Mutating a nanobody against ribosomal protein eL30

The target was large ribosomal subunit protein eL30 from Thermoprotei: MSSKTVSLDDEIRLLIKTGKVIIGAKRAVRALKIGKAKGVVIADKIPPWIEGDVLYYAKLGGVKVIRYGKTSYELGTTCGKPFPISTIAILDPGESRLLEEGE

The starting nanobody, numbered sequentially along its chain, was: QVQLQESGGGLVQAGGSLRLSCTASGRTSSIYFVGWFRQAPGKEREFVATVFLPNSATDYADSVKGRFTISRDNAKNTVYLQMNSLKPEDTAVYYCAADDDVDFPLGDQYDYWGQGTQVTVSS

Predicted structure:
């Protein structure tokens, strides 16, 4: 195996390392409401009220929603923590390509 | 809404131990995280330890792993930081912080903060 592809996990790690984020369901919704978020990452199988609020305010603000596809504990692990992370609001993507649209 | 009070700081010789307490009052039923931070003069505030209250999972800064232990007493609404094998570089004001989001607060993104307690480790 001589080549590497950049995974979603790697893009999220790069986001955390080089960008600016807010982590937290309530904090992310607040950032969406005031127009500070440029994108949002949500984990799979999160509580419906969290997902509903995030999707609603992201839609109102025209903000890209990135579905992680794995659980909140798996997202926490990707961010290097033994805690759940359901929602990451992206204030500055840094070197991450998560917010690049269909180029 | 939530008030945090630290106690237990003081002067201690290098190699010694100290236990800090953080007692919460007010609307405490919605708190999911309690953590400790510290700030030495002229330096940025740094993370020390945190506990996720629903399952008691913990995390520590590398500089304190193996020496510090965070624990809790639900009956007293109190979180403790047991500090063993103290070093002069542990000298700082220690702050308790709490958060009412279900998700881990990155860095110092905690909503509630105590006033701090001084820990001084003499060599």
């Amino acid at each position: 195996m001589s080549s590497k592809t950049v995974s979603l996990d790697d893009e999220i790690r790069l986001l955390i390392k080089t960008g600016k984020v807010i982590i937290g369901a309530k904090r992310a919704v607040r950032a969406l409401k005031i127009g500070k978020a440029k994108g949002v990452v949500i984990a799979d199988k999160i509580p419906p009220w969290i997902e509903g609020d995030v999707l609603y305010y992201a839609k109102l603000g025209g903000v890209k929603v990135i579905r992680y596809g794995k659980t909140s504990y798996e997202l926490g692990t990707t961010c290097g923590k033994p805690f759940p992370i359901s929602t990451i609001a992206i204030l500055d993507p840094g070197e991450s390509r998560l917010l690049e649209e269909g180029e | 809404q939530v008030q945090l009070q630290e106690s237990g700081g003081g002067l201690v010789q290098a190699g010694g131990s100290l236990r800090l307490s953080c007692t919460a009052s007010g609307r405490t039923s919605s708190i999911y995280f309690v953590g400790w931070f510290r700030q030495a003069p002229g330096k940025e505030r740094e993370f020390v330890a945190t506990v996720f209250l629903p399952n008691s999972a913990t995390d520590y800064a590398d500089s304190v792993k193996g020496r510090f232990t965070i624990s809790r007493d639900n009956a007293k609404n109190t979180v403790y930081l047991q500090m063993n094998s103290l070093k002069p570089e542990d000298t700082a004001v220690y702050y308790c912080a709490a958060d009412d989001d279900v998700d881990f607060p990155l860095g110092d993104q905690y909503d509630y903060w105590g006033q701090g307690t001084q820990v001084t480790v003499s060599s």

All structures and binding effects described here were computed, and none were measured.

Trial 1 introduced A57I in CDR2, which was predicted to be harmless. The binder's Ala57 had packed against the target's Phe83, and isoleucine also reached neighboring Pro82. Elsewhere, the binder's Gln109 lost a hydrogen bond to the target's Val21 backbone. With no net benefit, the parent sequence stayed unchanged.

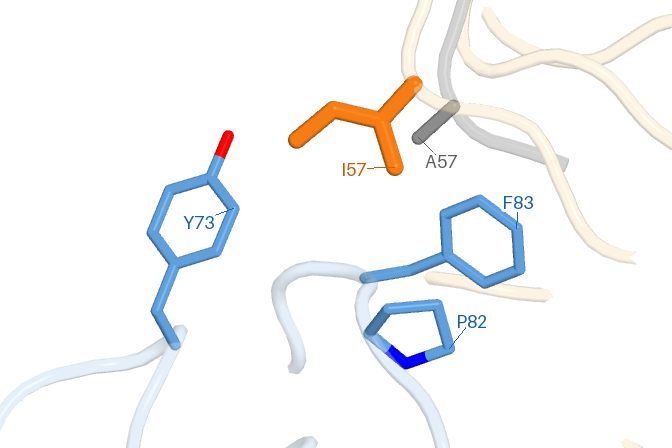
A57I near the target's Tyr73, Pro82 and Phe83, with the old side chain gray, the new one orange and target residues blue. In every panel, a dashed line is a polar contact in that particular model; the text goes by what most predictions agree on, which may be fewer bonds.

Trial 2 combined F52V in CDR2 with P105F in CDR3 and was predicted to impair binding severely. The binder's Phe52 had rested against the target's Phe83 and Pro84, while Pro105 only grazed the target's Arg27. The variant could not be placed reliably. Losing an aromatic ring, losing proline's stiffening of the loop, or both may have been responsible.

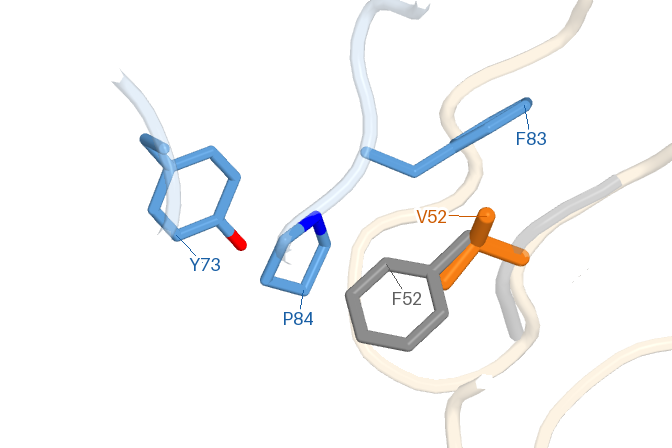
F52V, laid onto the parent pose, near the target's Tyr73, Phe83 and Pro84.

Trial 3 paired A57I with L106A in CDR3, and predicted binding was essentially unchanged. The binder's Ile57 behaved as before, and Ala106 still packed against the target's Ile23, suggesting that leucine's bulk was dispensable. Neither mutation was kept.

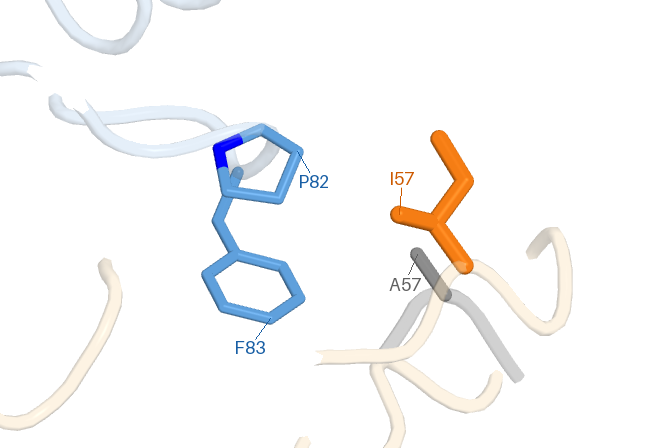
A57I beside the target's Pro82 and Phe83.

In trial 4, the CDR3 mutations D101I and F104M were expected to hurt. The binder's Asp101 had hydrogen-bonded to the target backbone from Ala25 to Arg27, at the start of a helix, which isoleucine's side chain cannot do. The binder's Phe104 had packed against the target's Lys81 and Phe83, where flexible methionine might fit less snugly. No dependable pose emerged to distinguish these explanations.

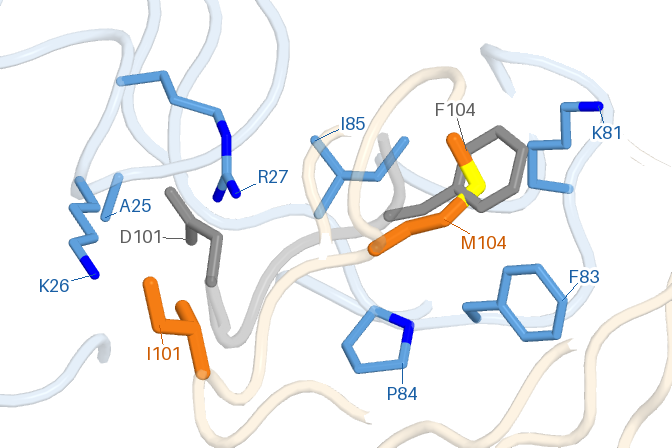
F104M and D101I with the target's Ala25 to Arg27, Lys81 and Phe83 to Ile85.

Trial 5 made L106A and Q109G in CDR3, a pair predicted to improve binding. The binder's Ala106 stayed against the target's Ile23 and gained a backbone hydrogen bond to Arg27. Gly109 gave up glutamine's hydrogen bonds to the target's Val21, Ile23 and Arg27. The binder's Asp99 switched its salt bridge from Arg27 to Lys26, Asp101 loosened its hold on the helix, Phe104 reached Ile85, and Ala57 reached Pro82. Smaller side chains may have let the loop settle differently. L106A had shown no benefit in trial 3, but Q109G was never tested alone, so the credit belonged to the pair. Both entered the parent sequence.

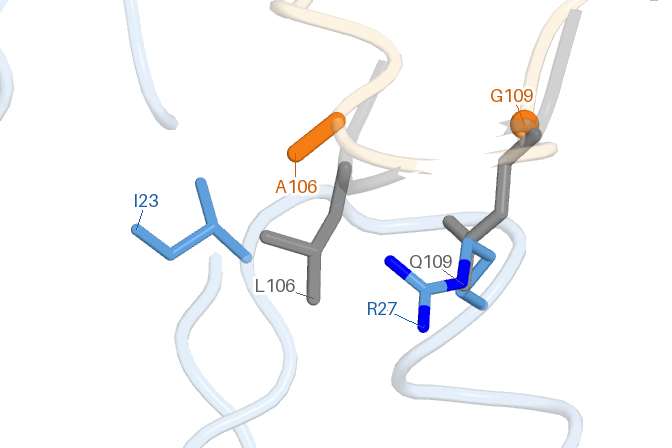
Q109G and L106A near the target's Ile23 and Arg27, with the old binder laid onto the new pose.

Trial 6, with F33Y in CDR1 and D101E in CDR3, was expected to yield a stronger binder. Tyr33 preserved the binder's aromatic packing on the target's Phe83. Asp101 had by now only brushed the target's Lys26 and Ile50, whereas the longer glutamate packed against Lys26. Extra reach toward a positive residue may have helped, although the mutations were not separated. Both were carried forward.

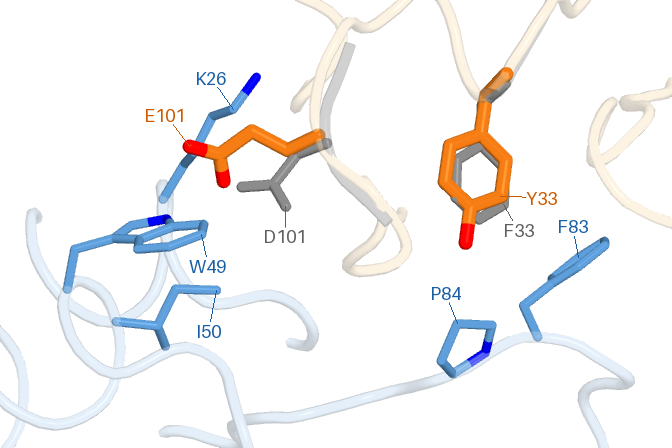
D101E and F33Y with the target's Lys26, Trp49, Ile50, Phe83 and Pro84.

Trial 7 tested D108E in CDR3, which was predicted to be harmful. In the parent sequence, Asp108 formed a salt bridge with the target's Arg27. Glutamate carried the same charge but made no lasting contact, suggesting that side-chain length mattered too.

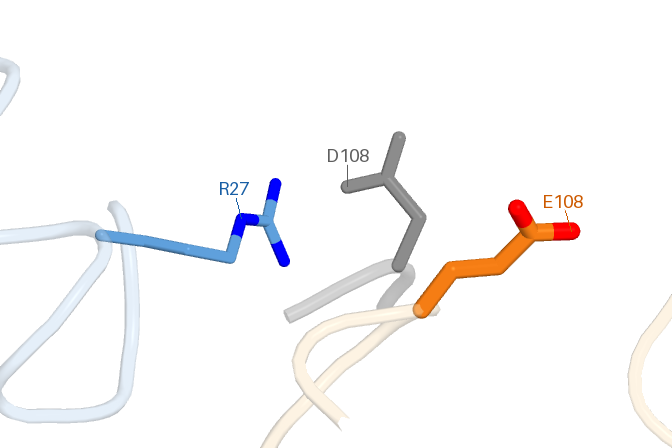
D108E near the target's Arg27.

Trial 8 tried D108G, and this too was predicted to impair binding. Glycine removed the salt bridge to the target's Arg27, and new packing between the binder's Asp103 and the target's Ile85 apparently did not compensate. Asp108 was retained.

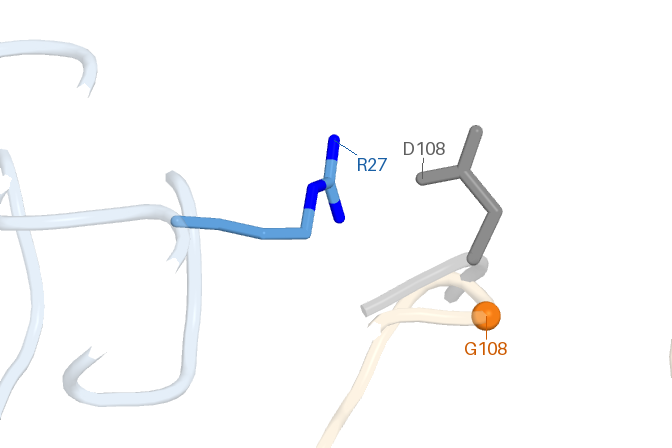
D108G near the target's Arg27.

For trial 9, T58V in CDR2 and F104W in CDR3 were expected to give a weaker binder. Like threonine, the binder's Val58 hardly met the target's Pro82 and Phe83. Trp104 kept phenylalanine's packing and its backbone hydrogen bond to the target's Pro84, and also reached Ile23. These contacts did not explain the decline, and the pair was dropped.

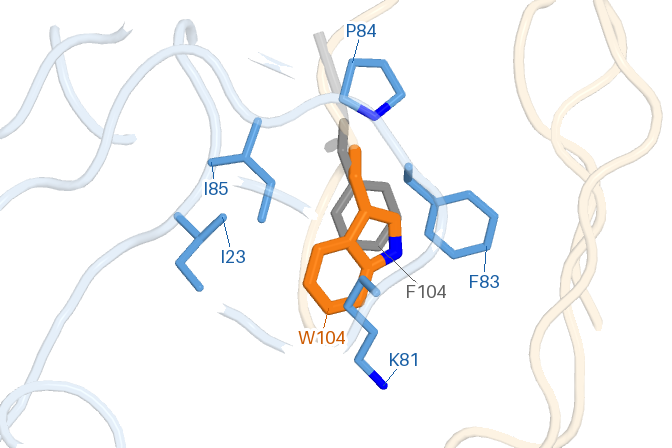
F104W among the target's Ile23, Lys81, Phe83, Pro84 and Ile85.

Trial 10 introduced V102E in CDR3, which was predicted to be helpful. The binder's Val102 had only skimmed the target's Pro84. Glutamate packed against that proline and hydrogen-bonded to the target's Tyr73. Its longer chain probably supplied the packing while bringing a carboxylate within reach of the tyrosine hydroxyl. This mutation, whose effect could be assigned to it alone, joined the parent sequence.

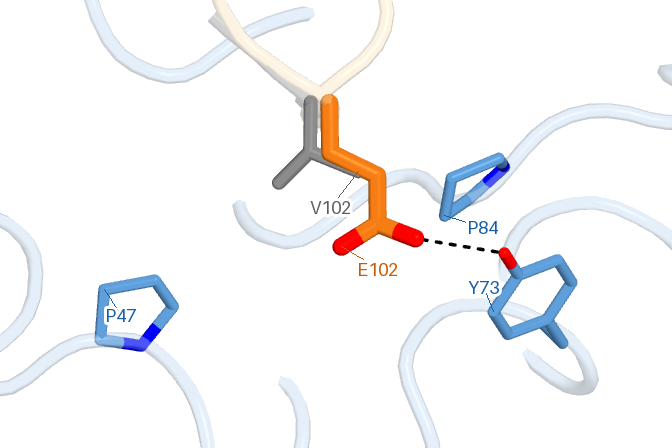
V102E with the target's Pro47, Tyr73 and Pro84.

Trial 11 combined D108T and D111E in CDR3 and was expected to hurt badly. The binder's Asp108 now formed salt bridges with the target's Arg27 and Arg30, but neutral threonine merely grazed Arg27. Glu111 kept aspartate's salt bridge to the target's Lys26 without its packing, and the binder's Glu102 slipped off Pro84. Given trials 7 and 8, losing Asp108 was a likely contributor.

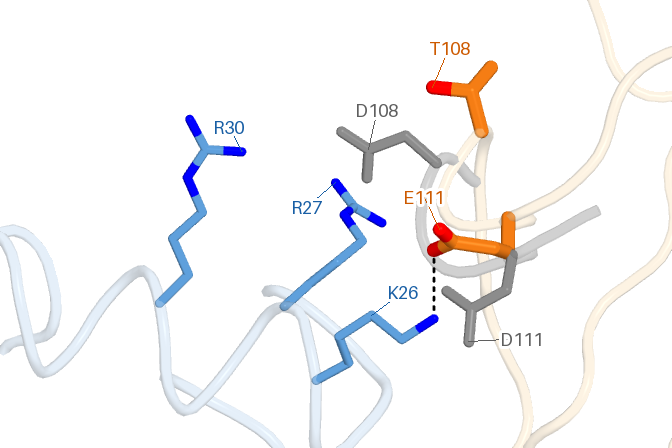
D111E and D108T facing the target's Lys26, Arg27 and Arg30.

In trial 12, T50P at CDR2 and G107I in CDR3 were predicted to be very harmful. The binder's Pro50 still packed against the target's Phe83, while Ile107 lost glycine's faint contact with Arg27. The binder's Ala106 also came away from Ile23 and Arg27, and Glu102 from Pro84. Both mutations restrict backbone shape, so either could have distorted the binding surface.

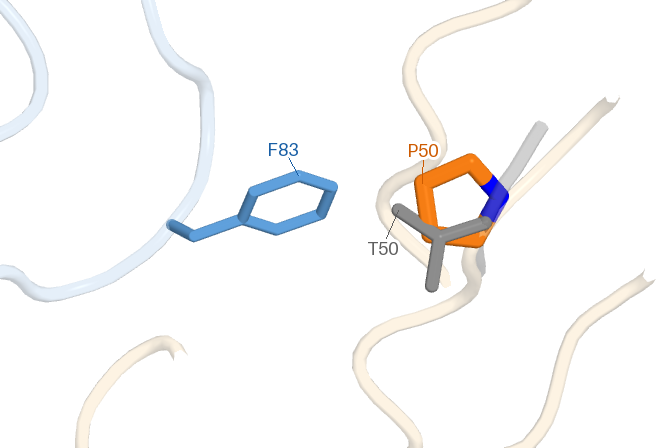
T50P beside the target's Phe83.

Trial 13 made D108Y and G109E in CDR3, with a much weaker binder expected. Tyr108 forfeited the salt bridges to the target's Arg27 and Arg30 and scarcely reached Lys81. Glu109 paired with Arg30 but lost glycine's backbone hydrogen bond to the target's Lys26, from which the binder's Glu101 also withdrew. An acid one position along apparently could not stand in for Asp108.

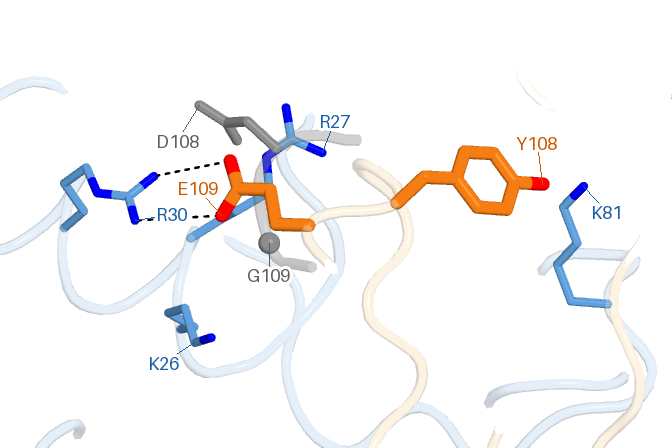
G109E and D108Y with the target's Lys26, Arg27, Arg30 and Lys81.

Trial 14 paired D103T with P105W in CDR3 and was predicted to impair binding sharply. The binder's Asp103 had hydrogen-bonded to the target's Ala25 backbone and to both backbone and side chain of Ser86, while Pro105 lay lightly against Ile23 and Arg27. No trustworthy pose was found. Threonine may have failed to reproduce those bonds, or tryptophan may have disrupted the loop.

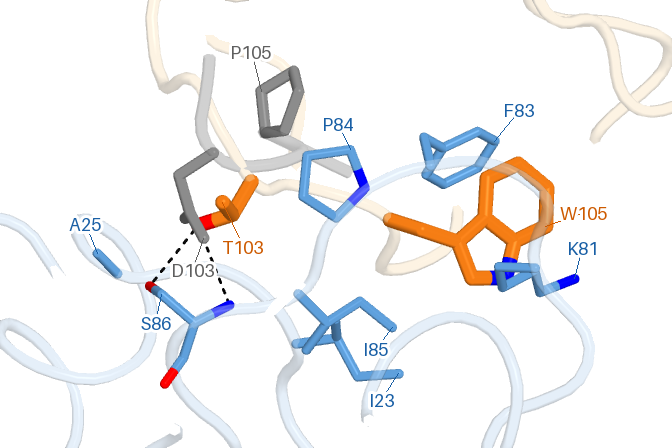
D103T and P105W with the target's Ile23, Ala25, Lys81 and Phe83 to Ser86.

Trial 15 tested A57F in CDR2 with D103N in CDR3, which were expected to hurt greatly. The variant's position on the target was uncertain. Asparagine resembles aspartate in size but swaps an accepting oxygen for a donor group, which could spoil the bonds to the target's Ala25 and Ser86. Alternatively, phenylalanine may have crowded the target's Pro82, although isoleucine had fitted there earlier.

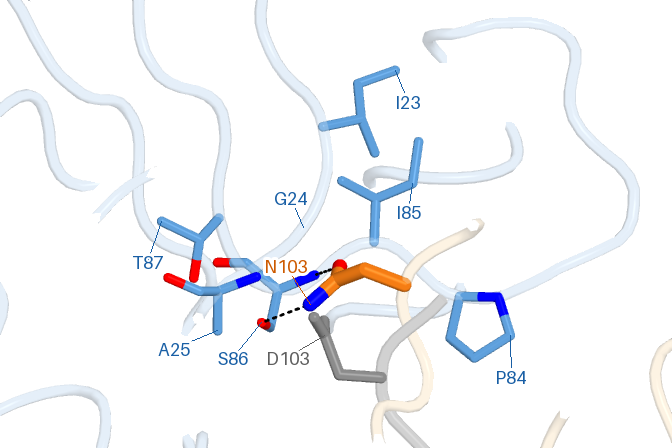
D103N among the target's Ile23 to Ala25 and Pro84 to Thr87.

Trial 16 combined Y33E in CDR1 with A106L in CDR3 and was predicted to be highly harmful. Again, no reliable pose emerged. Glutamate put a charge where the binder's Tyr33 had packed against the target's hydrophobic Phe83, a plausible cause. Leu106 had been accommodated in the starting design, but might no longer have suited the resettled loop beside the target's Ile23 and Arg27.

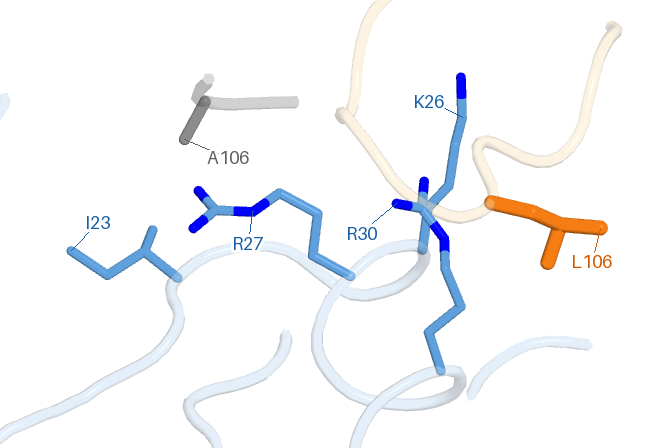
A106L, laid onto the parent pose, near the target's Ile23, Lys26, Arg27 and Arg30.

The best design came from trial 10 and carried F33Y, D101E, V102E, L106A and Q109G. Its interface was modeled with confidence, and it was predicted to bind far better than the starting nanobody: QVQLQESGGGLVQAGGSLRLSCTASGRTSSIYYVGWFRQAPGKEREFVATVFLPNSATDYADSVKGRFTISRDNAKNTVYLQMNSLKPEDTAVYYCAADDEEDFPAGDGYDYWGQGTQVTVSS

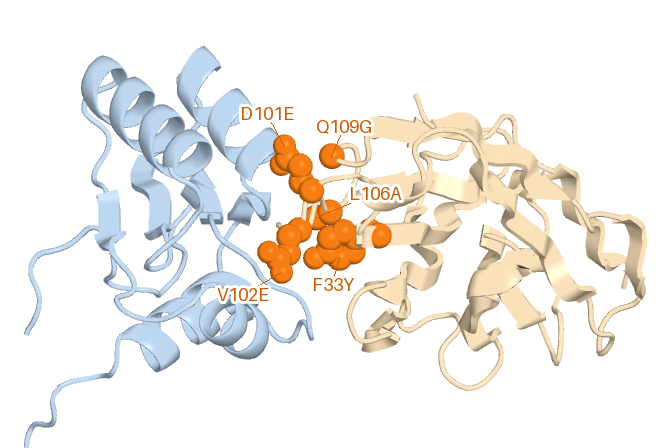
The final complex, with the target pale blue, the binder pale orange and side chains that differ from the start as orange spheres.

Overall, the predictions favored a binder that surrounded the target's Phe83 and Pro84 with aromatic side chains at positions 33, 52 and 104, supported by Thr50 and by Asp59's salt bridge to the target's Lys81. They favored acids opposite the target's basic helix, with Asp99, Glu101 and Asp111 at Lys26, and specifically aspartate at 108 for Arg27 and Arg30. The binder's Glu102 and Asp103 supplied hydrogen bonds to the target's Tyr73, Ala25 and Ser86, and small residues at 106 and 109 worked well together. The clearest change to avoid was replacing Asp108. Paired mutations also argued, less directly, against altering Asp103, Phe104, Pro105 or Gly107, putting proline at 50, or removing the rings at 33 and 52. Added bulk at 57 or 104 brought no predicted gain, even when it reached more of the target.